User: The target, a CRM domain-containing protein, has this sequence: MITSKQRSYLRSLSNNITPIFQIGKGGIDDNMLKAIESALEARELIKISILNNSDYGAREASDEICKKLKCDGVQAIGKKIVLYKKSSKKPVIELP

The starting nanobody is: EVQLVESGGGVVQPGGSLRLSCAASGFALIDGVMYWYRQAAGIERELIASILDNGIAYYVDSVKGRFTISRDNSENTMYLQMNSLRAEDTGLYYCATGIISPHRLSDVWGQGTLVTVSS

The two are predicted to dock like this:
């Protein structure tokens, strides 16, 4: 579990990254979870957008993904979530 | 220096096909997550597809079954095969990568290649 200081640092980094997944009417299926897990391993910090036609709220989507993938929620506000997981193969982000 | 150069855009009739290319220099494609965006006039860029370092592909619903993203690591090039093209696919297509280092988390974008679908 990341600390509040670490979460704040990750939020500042996330301001300049673009969402690479969208959660829509189909929700979060197993194929999307595999893709998210692979993206976290490759980038450590990712942003996901939630489309207006989705039944998910930002906090709900973040909590579900983090429970299933054992990752950290960095931000869940509006229609965006930011997730973090330290890469096992090629860590690149150094947390304070 | 990391650069991305798109090519393969053009004019095509509805129902037609195009293959876009995204040539990368300054990094190996296998080291990053690659993705395509498109932008129609007066609209924000929309995500179309992503391909991960392990080859897993993700597509938005509007292009699933019609578009295929792929990568040739030996040519350091990503592709977008677009089939069954529609007028609403018209736009400027950008490739991008999220190259991550301790001091670089910003995405790198190409200049875009124009796709026009009209009869």
């Amino acid at each position: 579990m990341i600390t509040s200081k670490q979460r704040s640092y990750l939020r500042s980094l996330s301001n300049n990254i673009t969402p690479i997944f969208q959660i829509g009417k189909g929700g979060i299926d197993d194929n999307m979870l595999k893709a998210i897990e692979s993206a976290l391993e490759a980038r450590e910090l990712i942003k996901i957008s939630i489309l207006n036609n989705s039944d998910y709220g930002a906090r709900e989507a973040s909590d579900e993904i983090c429970k299933k993938l054992k990752c950290d929620g960095v931000q869940a506000i509006g229609k965006k979530i930011v997730l973090y997981k330290k890469s096992s193969k090629k860590p690149v982000i150094e947390l304070p | 220096e990391v650069q991305l150069v798109e090519s393969g855009g053009g004019v095509v009739q509805p129902g037609g096909s195009l293959r876009l290319s995204c040539a990368a220099s300054g990094f190996a494609l296998i080291d990053g997550v690659m993705y395509w965006y498109r932008q129609a006039a007066g609209i924000e860029r929309e995500l179309i597809a992503s391909i991960l370092d392990n080859g897993i592909a993700y597509y938005v619903d509007s292009v699933k079954g019609r578009f295929t993203i792929s990568r040739d690591n030996s040519e350091n090039t990503m592709y977008l095969q677009m089939n069954s093209l529609r007028a609403e696919d018209t736009g400027l297509y950008y490739c991008a990568t999220g190259i991550i280092s301790p001091h670089r988390l910003s995405d790198v974008w190409g200049q875009g290649t124009l796709v026009t679908v009209s009869s």

Where do they meet?

Expert: The site covers the target's Ile17 to Lys25 loop, the helix carrying Ala35 to Arg43, helical residues around Leu13, and the Lys90 to Glu94 loop. All three CDRs and part of the framework make contact. Numbering runs sequentially along each chain, with no antibody scheme. All structures and binding effects here are computed and would need confirming by experiment.

User: What do the nanobody mutations Leu52Gln, Tyr58Ile and Asp107Tyr do?

Expert: Leu52 rests on target Ala35, Ser38 and Ala39. Tyr58 contacts target Phe21 and hydrogen-bonds to Gln22's backbone, while Asp107 hydrogen-bonds to target Thr18 and salt-bridges Arg43. The mutations are predicted to diminish binding sharply, leaving no reliable pose. Losing the aspartate's charge pairing may contribute. The starting design remains the parent, the best so far, on which mutations are made.

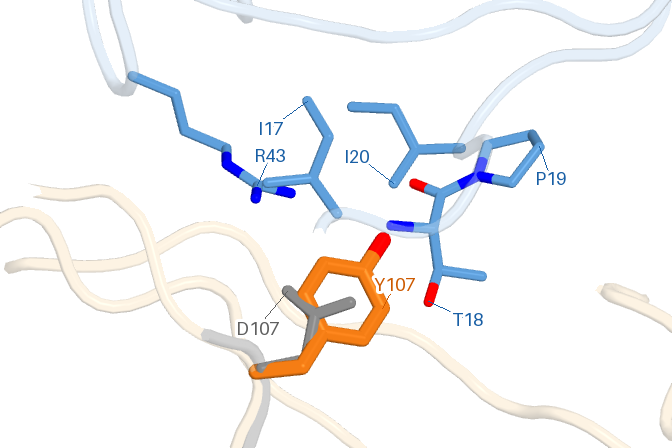
Asp107Tyr is overlaid on the parent's pose near target Thr18 and Arg43, with the old side chain gray, the new orange and target residues blue. Each close-up shows one of several predicted models, with close polar atoms joined by dashes; a bond that most other predictions lack is treated as absent in the text.

User: What about Leu52Ile, Tyr58His and Ile100Gly?

Expert: Leu52 and Tyr58 hold those same contacts, and Ile100 lies against target Arg43 and Val92. Predicted binding is essentially unchanged, so the parent stays. The nanobody docks differently, however, with Ile52 on target Lys5, so this says little about the original site.

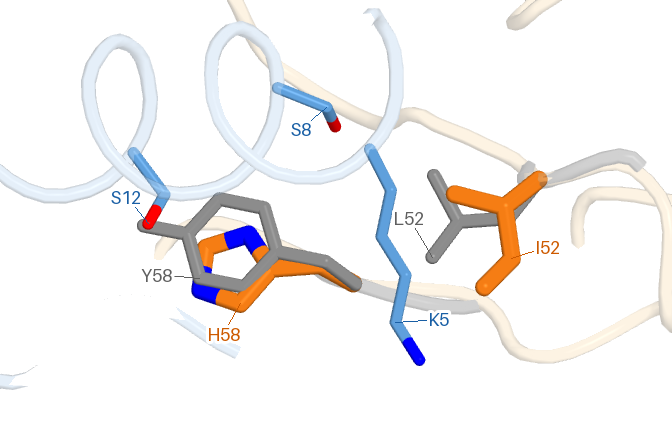
Leu52Ile and Tyr58His are shown near target Lys5, Ser8 and Ser12, with the parent overlaid on this design's pose.

User: And Tyr35Arg, Asp53Ser and Tyr58His?

Expert: Tyr35 covers target Ile20, Asp53 grazes target Ala42 and Lys90, and Tyr58 meets target Phe21. This design is predicted to diminish binding greatly. No convincing pose emerges, perhaps because a charged arginine suits the hydrophobic patch poorly.

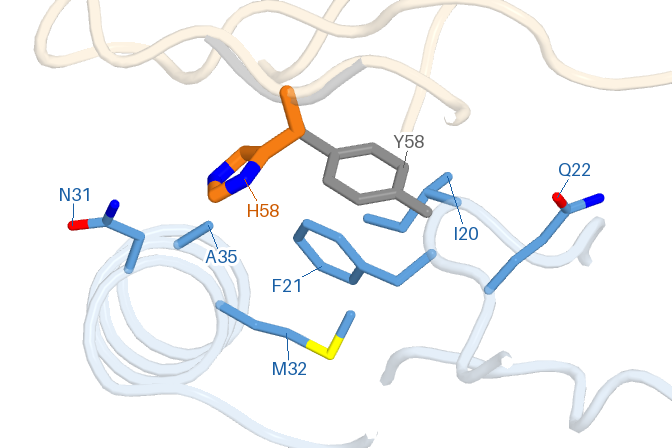
Tyr58His is overlaid on the parent's pose near target Phe21 and Gln22.

User: How do Val33Trp, Ser50Arg and Pro102Ser fare?

Expert: Val33 touches target Arg43, Ser50 hydrogen-bonds to target Ile20's backbone, and Pro102 skims target Val92. Predicted binding is much diminished, with no settled pose. Replacing two small side chains with bulky ones probably crowds the interface.

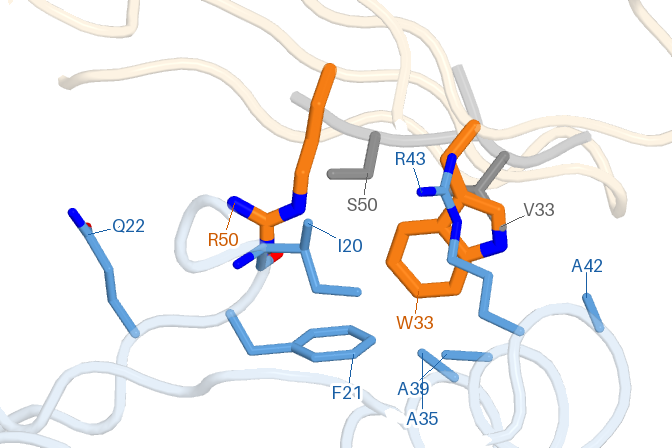
Val33Trp and Ser50Arg appear with target Ile20, Phe21 and Arg43.

User: What happens with Leu52Ile and Ile100Arg?

Expert: Leu52 sits on the target helix around Ala39, and Ile100 against target Arg43 and Val92. The pair is predicted to boost binding greatly, and this design becomes the parent. Ile52 keeps the helix contacts. Arg100 retains the packing while adding a salt bridge to target Glu44 and hydrogen bonds to the backbones of target Ala42 and Lys90. Its long stem and charged tip seem suited to this mixed surface, though either mutation could contribute.

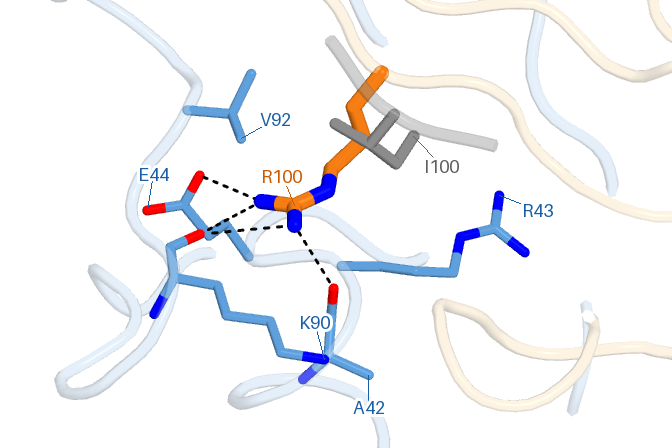
Ile100Arg appears with target Ala42, Glu44 and Lys90.

User: What about Arg100Ile with Pro102Met?

Expert: Arg100 makes those polar links, and Pro102 shares a backbone hydrogen bond with target Glu94. The mutations are predicted to diminish binding. Ile100 keeps only the packing, Met102 makes scant contact, and binder His103 loses target Glu94. The missing polar contacts are the likely cause.

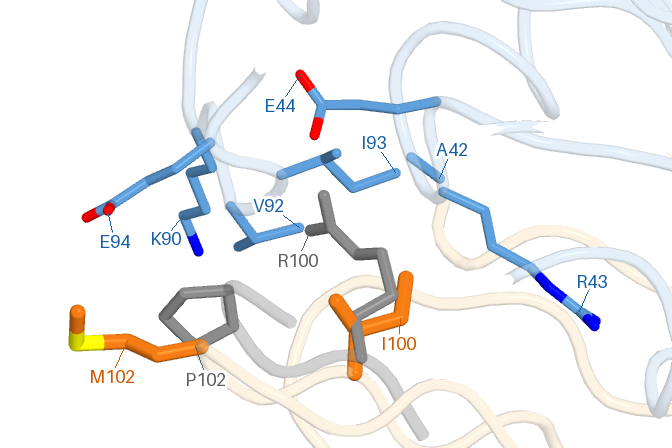
Arg100Ile and Pro102Met are shown with target Glu44, Val92 and Glu94.

User: And Gly98Glu with Arg100Trp?

Expert: Gly98 just reaches target Arg43, while Arg100 pairs with target Glu44. Binding is predicted to diminish steeply, and the pose is uncertain. Tryptophan cannot form that salt bridge, and glutamate may not fit where glycine sits.

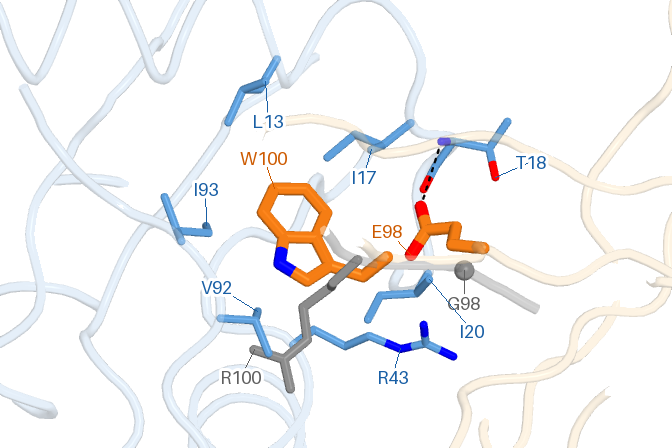
Gly98Glu and Arg100Trp appear with target Ile20, Arg43 and Val92.

User: What do Ile52Arg, Asp53Thr and Leu105Trp do?

Expert: Ile52 meets the target helix, Asp53 brushes target Ala42, and Leu105 nestles among target Leu13, Ile17, Leu45 and Ile93. The prediction is greatly diminished binding, without a dependable pose. Arginine and tryptophan may both be too large for these mostly nonpolar spots.

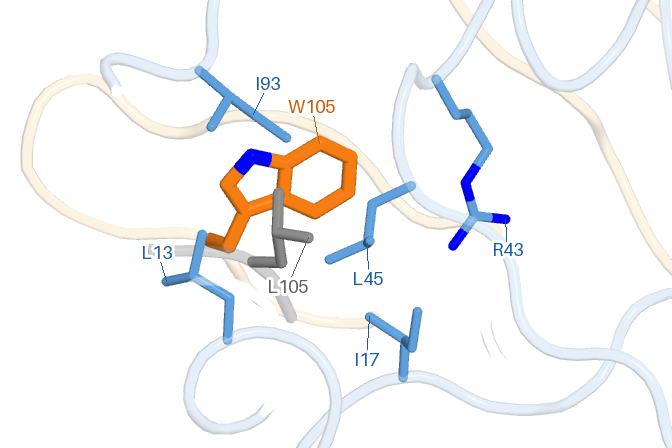
Leu105Trp is overlaid on the parent's pose among target Leu13, Ile17, Leu45 and Ile93.

User: How about Ile56Tyr and Asp107Ser?

Expert: Ile56 leans on target Lys34 and Ala35, and Asp107 links target Thr18 and Arg43. These mutations are predicted to diminish binding severely. There is no trustworthy pose to inspect, but serine's lack of charge plausibly matters.

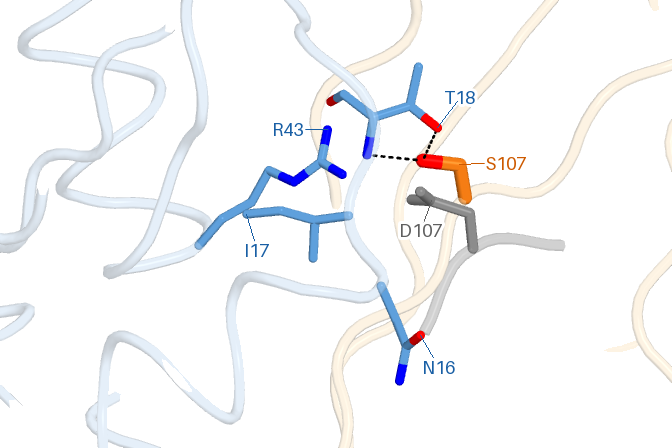
Asp107Ser is shown beside target Thr18 and Arg43.

User: And Ile56Phe, Tyr58Lys and His103Met?

Expert: Ile56 touches the target helix, Tyr58 lies on target Phe21, and His103 hydrogen-bonds to target Tyr9 and Glu94. Predicted binding diminishes sharply, with no clear pose. Three contact points change together, so the cause cannot be assigned.

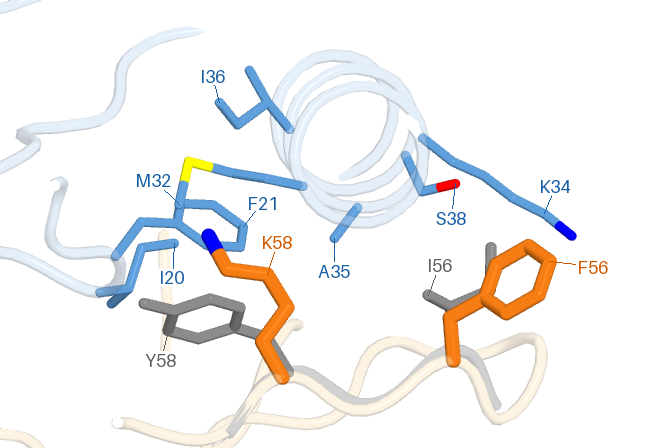
Ile56Phe and Tyr58Lys are overlaid on the parent's pose near target Phe21, Lys34 and Ala35.

User: What about Ile52Leu with Ser101Ala?

Expert: Ile52 contacts target Ala35, Ser38 and Ala39, while Ser101 grazes target Val92 and Ile93. The pair is predicted to diminish binding greatly. Leu52 touches the same residues and Ala101 stays marginal, so local contacts explain little. Salt bridges from binder Arg100 to target Glu44 and binder Asp31 to target Lys90 disappear, suggesting an indirect effect.

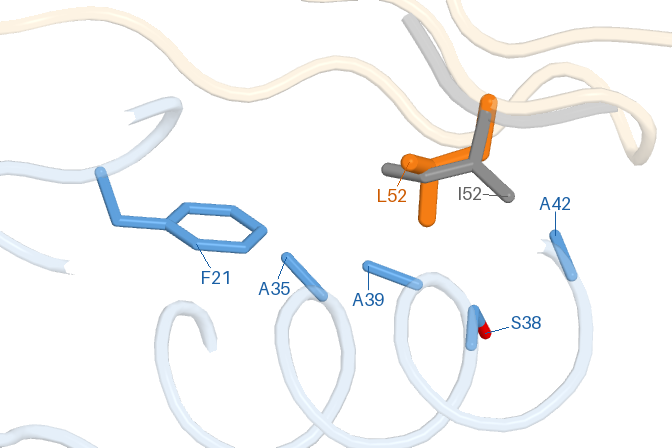
Ile52Leu appears with target Ala35, Ser38 and Ala39.

User: How do Ile56Asn and Arg100Tyr fare?

Expert: Ile56 rests on target Lys34 and Ala35, and Arg100 salt-bridges target Glu44. Much diminished binding is predicted. Asn56 makes no lasting contact, and binder Ser50 and Asn54 lose their hydrogen bonds. Tyr100 packs and hydrogen-bonds with target Arg43, which apparently cannot offset these losses and the missing charge.

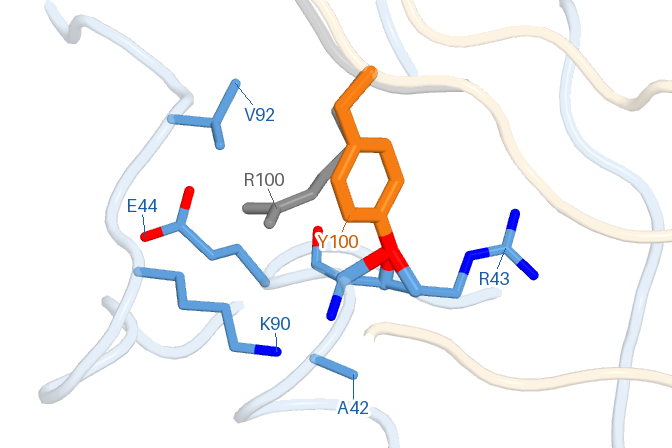
Arg100Tyr is shown with target Ala42, Arg43 and Glu44.

User: What happens with Leu29Phe, Tyr58His and Ile99Val?

Expert: Leu29 and Ile99 have no stable target contact, while Tyr58 engages target Phe21 and Gln22's backbone. Together the mutations are predicted to boost binding strongly, making this the parent. His58 keeps both contacts and adds packing against target Gln22, and binder Asp61 gains a hydrogen bond to target Lys25's backbone. The smaller ring may let the target loop settle closer. Phe29 and Val99 still lack steady contacts but could help by shaping the CDRs.

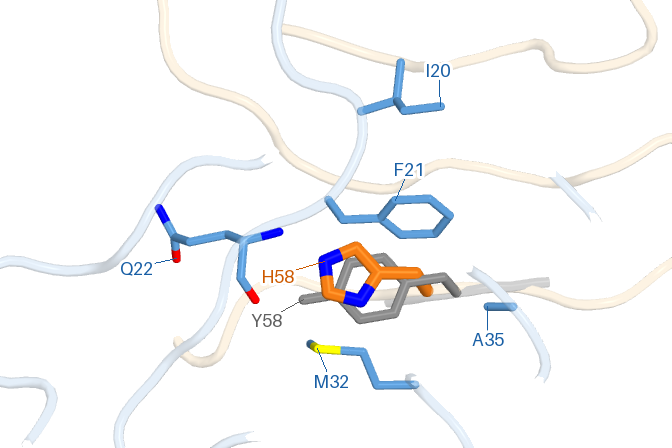
Tyr58His appears beside target Phe21 and Gln22.

User: And Ser50Leu with Ile56Trp?

Expert: Ser50 touches target Ile20 and hydrogen-bonds to its backbone, and Ile56 meets target Lys34 and Ala35. Binding is predicted to diminish heavily. Trp56 keeps those neighbors, but Leu50 trades the hydrogen bond for contact with target Phe21. Binder Asn54 and His58 also lose hydrogen bonds, suggesting that the added bulk displaces CDR2.

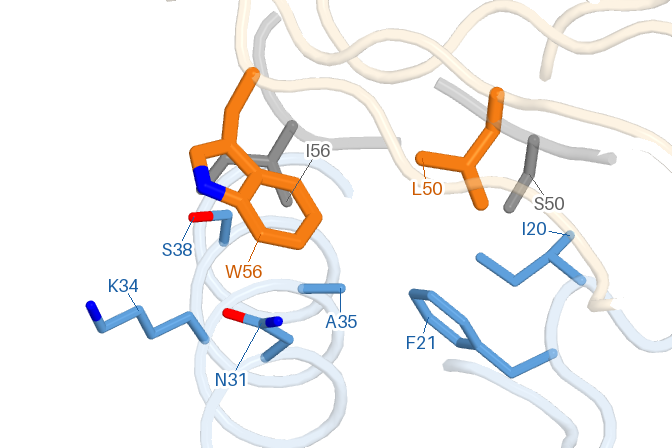
Ser50Leu and Ile56Trp are shown with target Ile20, Phe21, Lys34 and Ala35.

User: What about Val33Ile and Asp107Trp?

Expert: Val33 fits against target Ile20, Ala39 and Arg43, and Asp107 holds target Thr18 and Arg43. This design is predicted to diminish binding drastically and has no reliable pose. Every design replacing Asp107 shares that result, which suggests the aspartate matters, although it never changes alone.

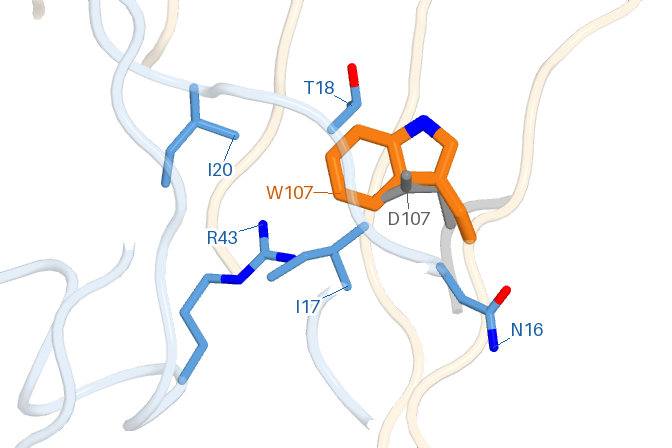
Asp107Trp is overlaid on the parent's pose near target Thr18 and Arg43.

User: What do Ser50Met, Arg100Lys and Arg104Gln do?

Expert: Ser50 bonds to target Ile20, Arg100 to target Ala42, Glu44 and Lys90, and Arg104 skims target Leu13 and Asn16. Predicted binding is greatly diminished. Met50 touches target Phe21 without a hydrogen bond, and Gln104 has no steady contact. Lys100 keeps the bond to target Ala42 but loses the other two, so positive charge alone may not replace arginine's branched tip.

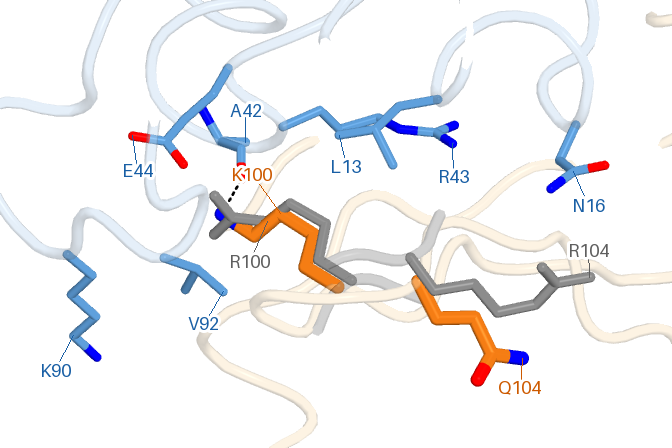
Arg100Lys and Arg104Gln appear with target Leu13, Asn16, Ala42 and Glu44.

User: Which design comes out best?

Expert: The one carrying Leu29Phe, Leu52Ile, Tyr58His, Ile99Val and Ile100Arg, which together are predicted to boost binding greatly over the start: EVQLVESGGGVVQPGGSLRLSCAASGFAFIDGVMYWYRQAAGIERELIASIIDNGIAHYVDSVKGRFTISRDNSENTMYLQMNSLRAEDTGLYYCATGVRSPHRLSDVWGQGTLVTVSS

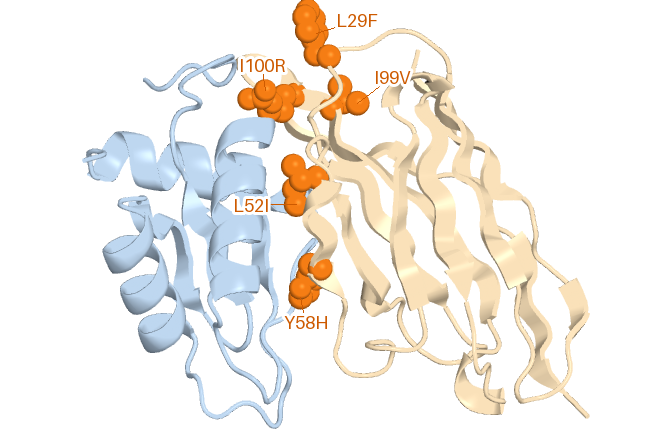
The whole complex shows the target in pale blue and the binder in pale orange, with side chains that differ from the start as orange spheres.

User: What does this target want from a binder?

Expert: The predictions favor complementary charges at two adjacent target residues: binder Arg100 for target Glu44, and binder Asp107 for target Arg43. Both also hydrogen-bond to the target's backbone.

They favor moderately sized hydrophobic side chains around these, with binder Val33, Ile52 and Ile56 along the target helix and Leu105 in the patch around target Leu13. The target's Thr18 to Gln22 stretch suits binder Tyr35 and Tyr37, a small hydrogen-bonding Ser50, and a polar ring such as His58. Binder Pro102 and His103 hold target Glu94.

They disfavor replacing binder Arg100 or Asp107, or adding bulk at binder positions 33, 50, 52, 56 and 105. Because the mutations come in groups, each single-position preference remains an inference.